Exposed aromatic rings and acidic side chains make different demands on a binding partner: the rings offer nonpolar surface to cover, while the acids are costly to strip of water unless given polar partners. The site on this Bacteroidota thioredoxin presented both, with F78, F94 and F113 among D84, E88, E91 and D110.

The target sequence was MKQKMSILFVVFLLFVSCTKTESTEQVAQKNDVAKVTVYYFHGKQRCPTCVSIQQVAQSAVDTYFANNEDVRFVEVDFSVKKNDALAEKYEVAFSSLIIATADAYSDITDQAFALATSNPEQLKTIINQEVTKYLNQ

The starting minibinder, with 63 residues, was SIENLIKGKIRSVETIAKNLKNPEEVIEPAIDIIKYIAKKTGDKEIVLKVALELLKIIIKEFQ

The two are predicted to dock like this:
Amino acid sequence: MKQKMSILFVVFLLFVSCTKTESTEQVAQKNDVAKVTVYYFHGKQRCPTCVSIQQVAQSAVDTYFANNEDVRFVEVDFSVKKNDALAEKYEVAFSSLIIATADAYSDITDQAFALATSNPEQLKTIINQEVTKYLNQ
Amino acid sequence: SIENLIKGKIRSVETIAKNLKNPEEVIEPAIDIIKYIAKKTGDKEIVLKVALELLKIIIKEFQ
Repeated sequence: MKQKMSILFVVFLLFVSCTKTESTEQVAQKNDVAKVTVYYFHGKQRCPTCVSIQQVAQSAVDTYFANNEDVRFVEVDFSVKKNDALAEKYEVAFSSLIIATADAYSDITDQAFALATSNPEQLKTIINQEVTKYLNQ
Repeated sequence: SIENLIKGKIRSVETIAKNLKNPEEVIEPAIDIIKYIAKKTGDKEIVLKVALELLKIIIKEFQ
């Protein structure tokens, strides 16, 4: 099992607690969530660009990751109380595009607002690249 | 730290405002950030400071 951590020198040194159980990692990683989740958080008010970000992000997941059960798209309304803990986990203050695994996440909100209406294909490419990066880890 | 979190959110709004075709769309994110800081800190003076910083950013983008 130490061979699987074969990230030789930096990554393994950085997280000492992740490999406590030597049983099947598969069970711990995947039982109840996709490996990569693309979250779009939004507030009660839906500005035009906010709606476009959701549409582009949904489309990217549907186009590049169709039938890939390791990837899901999740829309979250952070204005409802039941979603407070999830929004807090990713420090969501306003409409945010988050690409997350169990251990890490990328906040690409700035690119989402910049590109969703002006160059949606580039935003889809960024989403594809970021999700693919996490899938290969 | 809360100070770094606040600075990060304000910087994000500044970046968004510069990149939007219609910079007035930043007003909703700014209001959401003010609500977030109010909930997070419960401190009226911090909320006022954040609101003023966001207002400066918005005014600058409409010049």

Two binder helices and the loop between them met the site. Every structure and binding outcome here came from computation, and none was measured.

The first design combined K9→N, T15→Y and N19→F in the binder's first helix, and the predicted verdict on binding was much worse. K9 had hydrogen-bonded to the target's E91 backbone and touched A93, while T15 had rested against target D110 and N19 against A114. The variant could not be placed reliably, so its contacts were unknown and no single edit could be blamed.

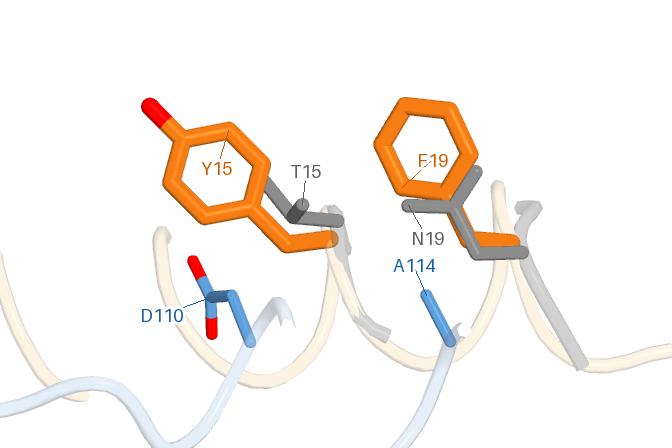
T15→Y and N19→F are overlaid on the earlier pose near target D110 and A114, with old side chains gray, new ones orange and target residues blue. Each close-up shows one of several predicted models, with close polar atoms joined by dashes; the discussion ignores those that don't recur across predictions.

With K40→S introduced in the second helix, predicted affinity rose. The lysine's salt bridge to target E88 disappeared and serine found no lasting partner, but binder V13 gained contact with target F94. An exposed ion pair may be worth little in competition with water, though that hardly explained a gain. This design became the running best.

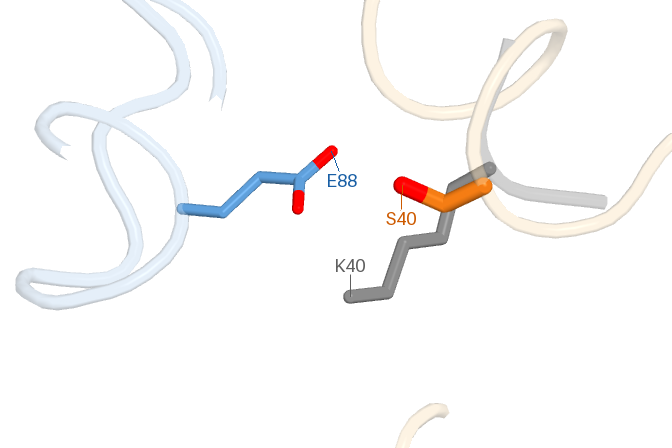
K40→S is shown with target E88.

There was reason to expect that D32→L, in the second helix, made binding much weaker. Leucine lay against target F78 and F94, as aspartate had. However, binder V13 lost F94, and binder E25 lost both its contact with target P48 and its hydrogen bond to the T49 backbone. Although leucine seems a natural neighbor for aromatic rings, its bulk may have disturbed the seating of the helix.

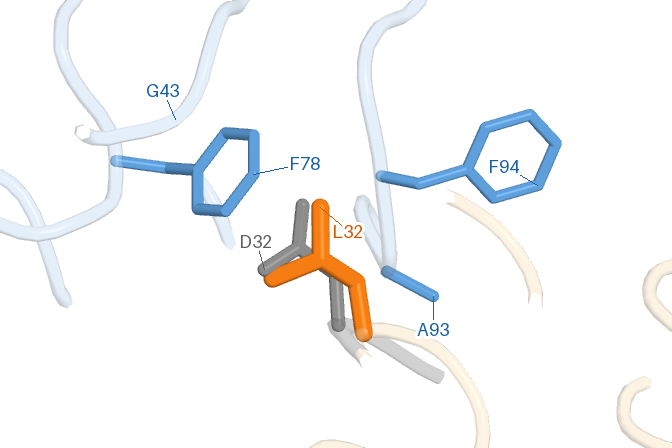
D32→L is shown with target G43, F78, A93 and F94.

Carrying K39→F, also in the second helix, the binder was greatly impaired in predicted binding relative to the running best. A salt bridge to target D84 gave way to a ring with no stable target contact. The pose moved, and binder V13 left target F94. The charge pair may have helped hold this end of the helix in place.

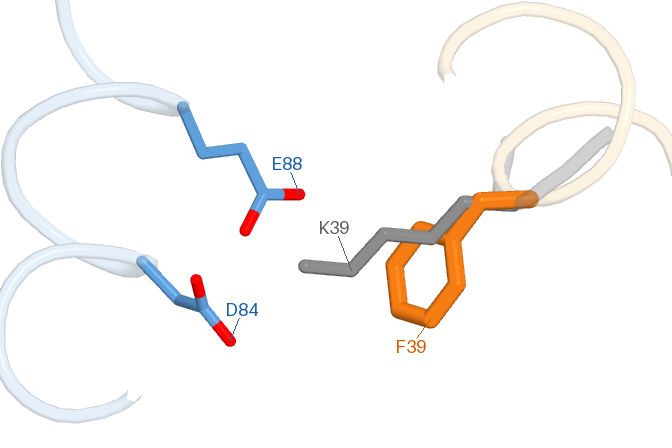
K39→F is shown with target D84 and E88.

When N19→M was made in the first helix, computed binding went down sharply. Methionine touched target A114 just as asparagine had, so the contacts did not account for the loss.

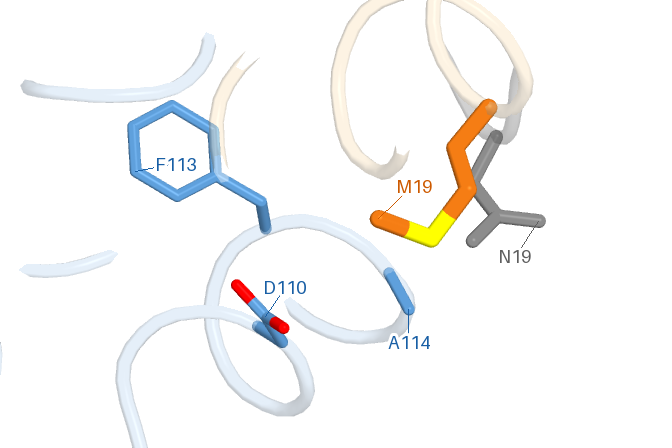
N19→M is shown with target D110, F113 and A114.

For L5→H, early in the first helix, the predicted verdict was worse binding. Histidine kept leucine's contact with target E91, and binder E28 gained a hydrogen bond to the target's C47 backbone. Neither observation explained the decline.

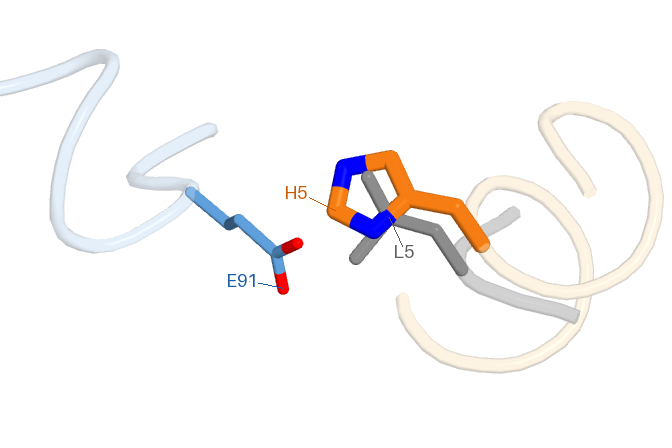
L5→H is shown with target E91.

With K9→R introduced, modelled affinity fell steeply. Arginine preserved the hydrogen bond to the target's E91 backbone and the contact with A93. It also reached target F94, which binder V13 no longer touched. Since the charge was conserved, the broader guanidinium group may have fitted less well than lysine's slender tip.

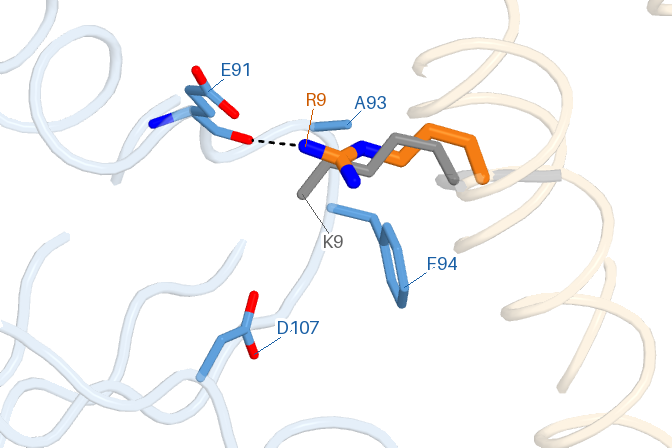
K9→R is shown with target E91, A93, F94 and D107.

Together, I16→V, E25→A and I33→M were expected to make binding much weaker. Binder I16, in the first helix, had covered target F94 and F113, and I33, in the second, had touched F94. Binder E25 had lain against target C47 and P48 while hydrogen-bonding to the backbone and side chain of T49. No dependable pose emerged, perhaps because nonpolar packing and a polar anchor were altered at once.

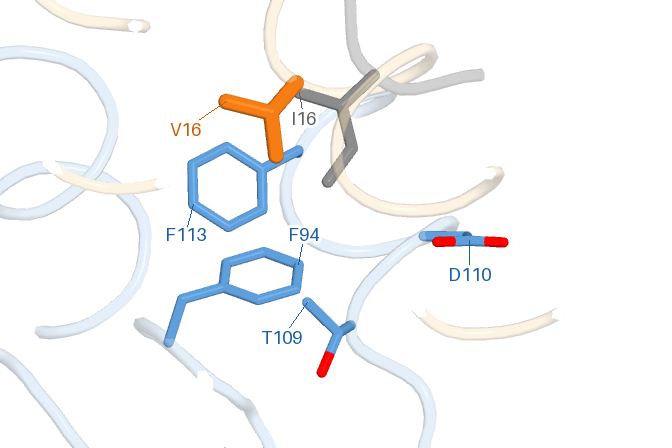
I16→V is shown with target F94, T109, D110 and F113.

Carrying P29→I in the second helix, the binder improved on the running best in predicted binding. Proline had touched only target F94, whereas isoleucine spanned F94 and F113. Binder L20, in the loop, also reached F113, although V13 lost F94. The larger hydrocarbon probably covered the rings better, and restoring a backbone NH may have favored the helix. The edit joined K40→S in the running best.

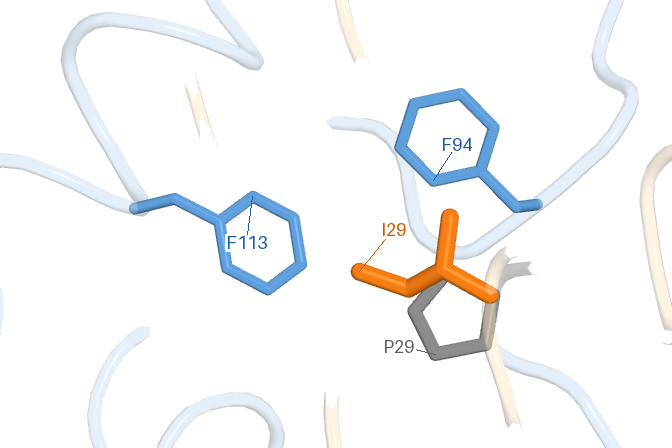
P29→I is shown with target F94 and F113.

When S12→H was made in the first helix, predicted binding went down. Like serine, histidine touched target F94 and hydrogen-bonded to D110. With the same partners retained, the cause was unclear, though the space may have suited a smaller side chain.

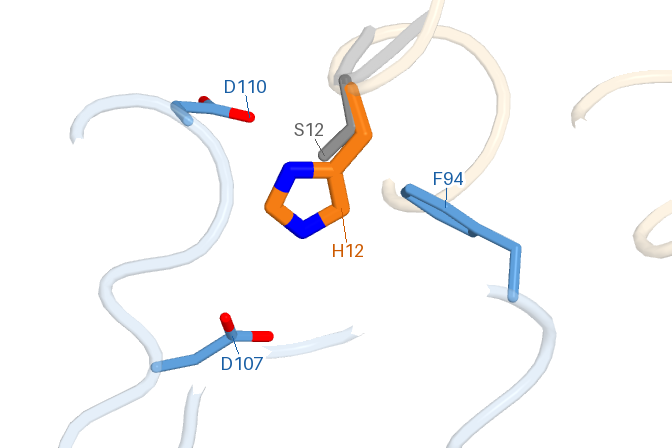
S12→H is shown with target F94, D107 and D110.

For S12→A, L20→V and E25→Y together, the computed verdict was much worse binding. Alanine kept target F94 but could not hydrogen-bond to D110, and valine kept F113 but lost T49. Tyrosine gave up glutamate's hydrogen bonds to target T49 and lay against Q45, C47, C50 and F113. The binder shifted, parting its I29 from F113 and its D32 from F78 and F94. The lost hydrogen bonds may have set the alignment, but the edits could not be separated.

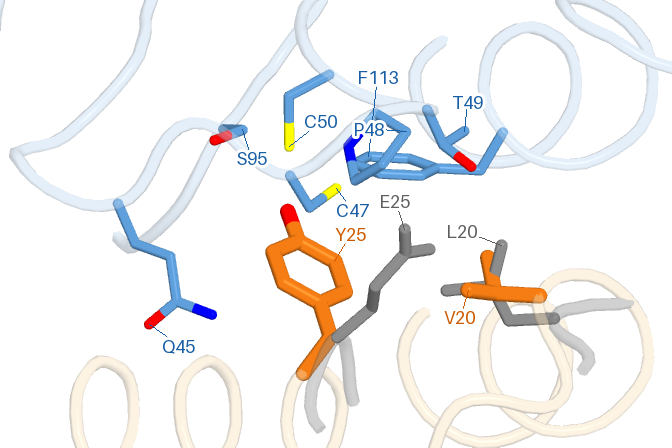
E25→Y and L20→V are shown with target Q45, C47, P48, T49, C50, S95 and F113.

With N19→V, Y36→A and S40→K introduced, predicted affinity rose. Valine kept the contact with target A114. Alanine, in the second helix, retained target A93 but gave up tyrosine's contact with V92. The returning lysine restored the salt bridge to target E88, and binder K9 gained F94. Smaller side chains may have let the helices settle, but no edit could be credited alone, particularly as removing K40 had earlier been favorable. All three were carried forward with I29 in the running best.

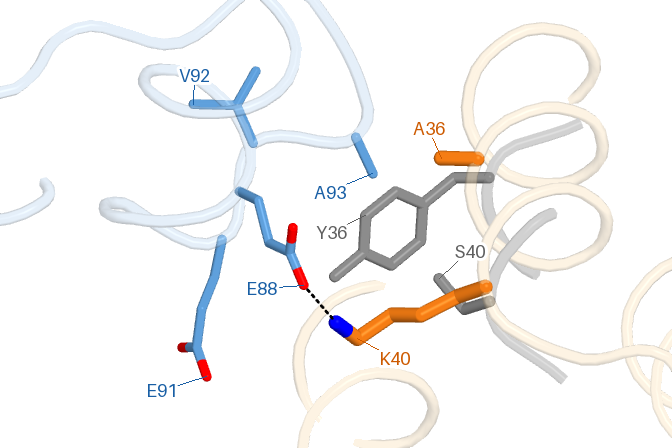
Y36→A and S40→K are shown with target E88, E91, V92 and A93.

There was reason to expect weaker binding from L5→Y, T15→H and I16→Q, all in the first helix. Tyrosine rested on target E91, which leucine by then only grazed, and histidine stayed against D110. Glutamine kept target F113 and hydrogen-bonded to D110, but left F94. Binder V19 gained F113, while K9 lost F94 and S12 lost its bond to D110. Trading ring coverage for a polar contact was one plausible cost.

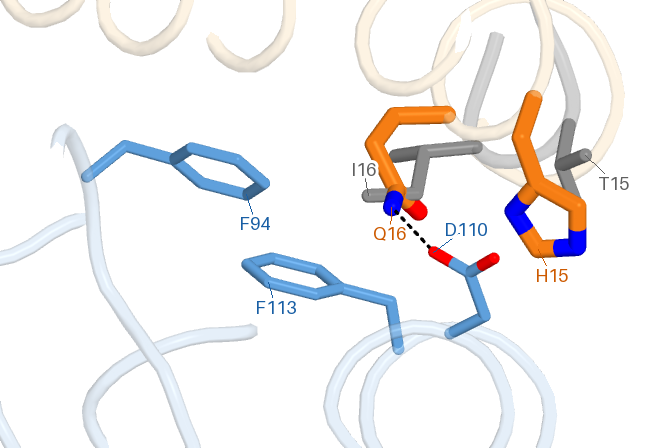
I16→Q and T15→H are shown with target F94, D110 and F113.

Carrying K9→N, A36→D and K39→N, the binder fell far below the running best in predicted binding. N9 retained lysine's partners and D36 added target F78 to A93, but N39 lost the salt bridge to D84. The pose changed. Binder L5, E28 and D32 picked up target A93, C47 and Q45, respectively, while S12 lost its bond to D110, D32 left F94 and K40 lost its bridge to E88. Removing two positive charges and adding a negative one probably suited this acidic surface poorly.

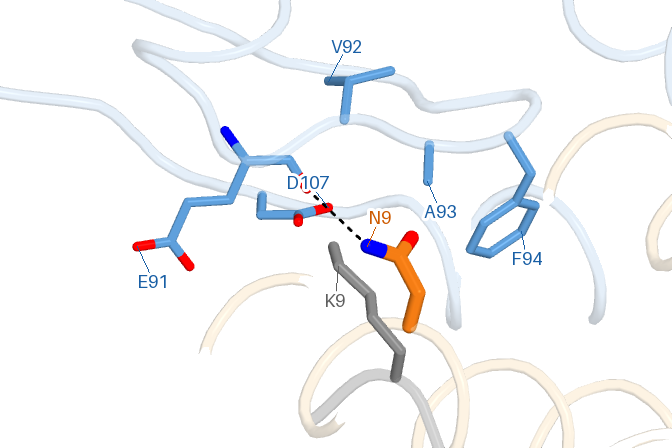
K9→N is shown with target E91, V92, A93, F94 and D107.

When I29→R was made, modelled binding went down. Arginine still touched target F94 and F113, but binder E25 lost target P48. A charged, flexible chain was presumably a poorer cover for the rings than isoleucine.

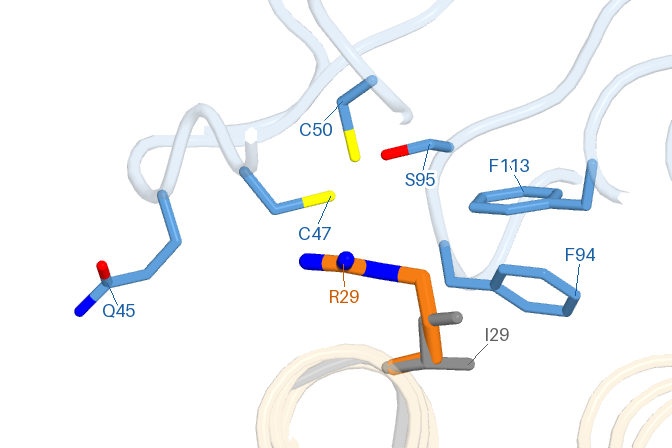
I29→R is shown with target Q45, C47, C50, F94, S95 and F113.

For S12→R, the predicted verdict was worse binding. Arginine kept target F94, touched T109 and D110, and replaced serine's hydrogen bond with salt bridges to D107 and D110, while binder K9 lost F94. As with histidine, bulk may have been the difficulty, here outweighing the new ion pairs.

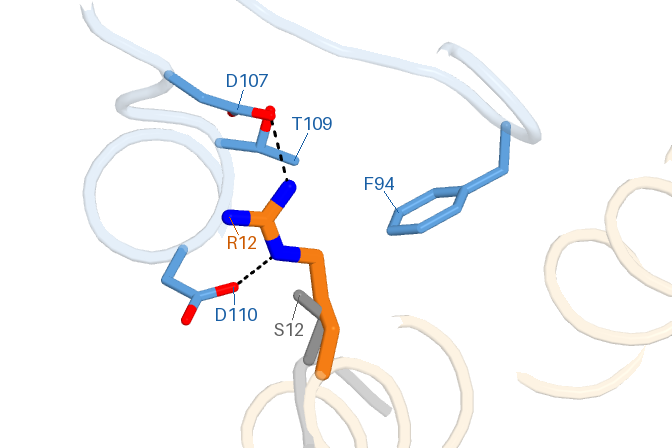
S12→R is shown with target F94, D107, T109 and D110.

The best design overall differed from the start by N19→V, P29→I and Y36→A. Its interface was modelled with confidence, and its predicted binding was far better than the starting design's.

Its sequence was SIENLIKGKIRSVETIAKVLKNPEEVIEIAIDIIKAIAKKTGDKEIVLKVALELLKIIIKEFQ

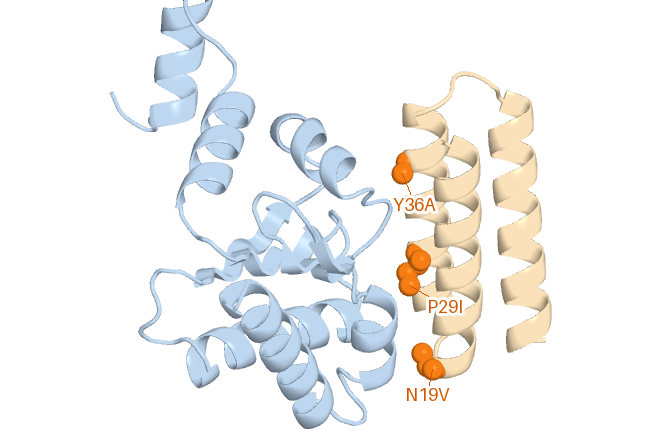
The final complex is shown with the target pale blue, the binder pale orange and the side chains that differ from the start as orange spheres.

For this target, the predictions favored nonpolar cover for F94 and F113, supplied by binder I16, L20, I29 and I33, with the most direct evidence for isoleucine at 29. Around this center they favored specific polar partners: binder K9 for the target's E91 backbone, a small S12 for D110, E25 for T49 and K39 for D84. Aspartate was preferred to leucine at binder position 32, while the value of K40 remained ambiguous. Compact V19 and A36 were supported only in combination. The predictions argued against bulky residues at 12, arginine at 9 or 29, methionine at 19, histidine at 5 and loss of the charge at 39. The role of E25 was tested only alongside other edits, but both designs that removed it fared far worse.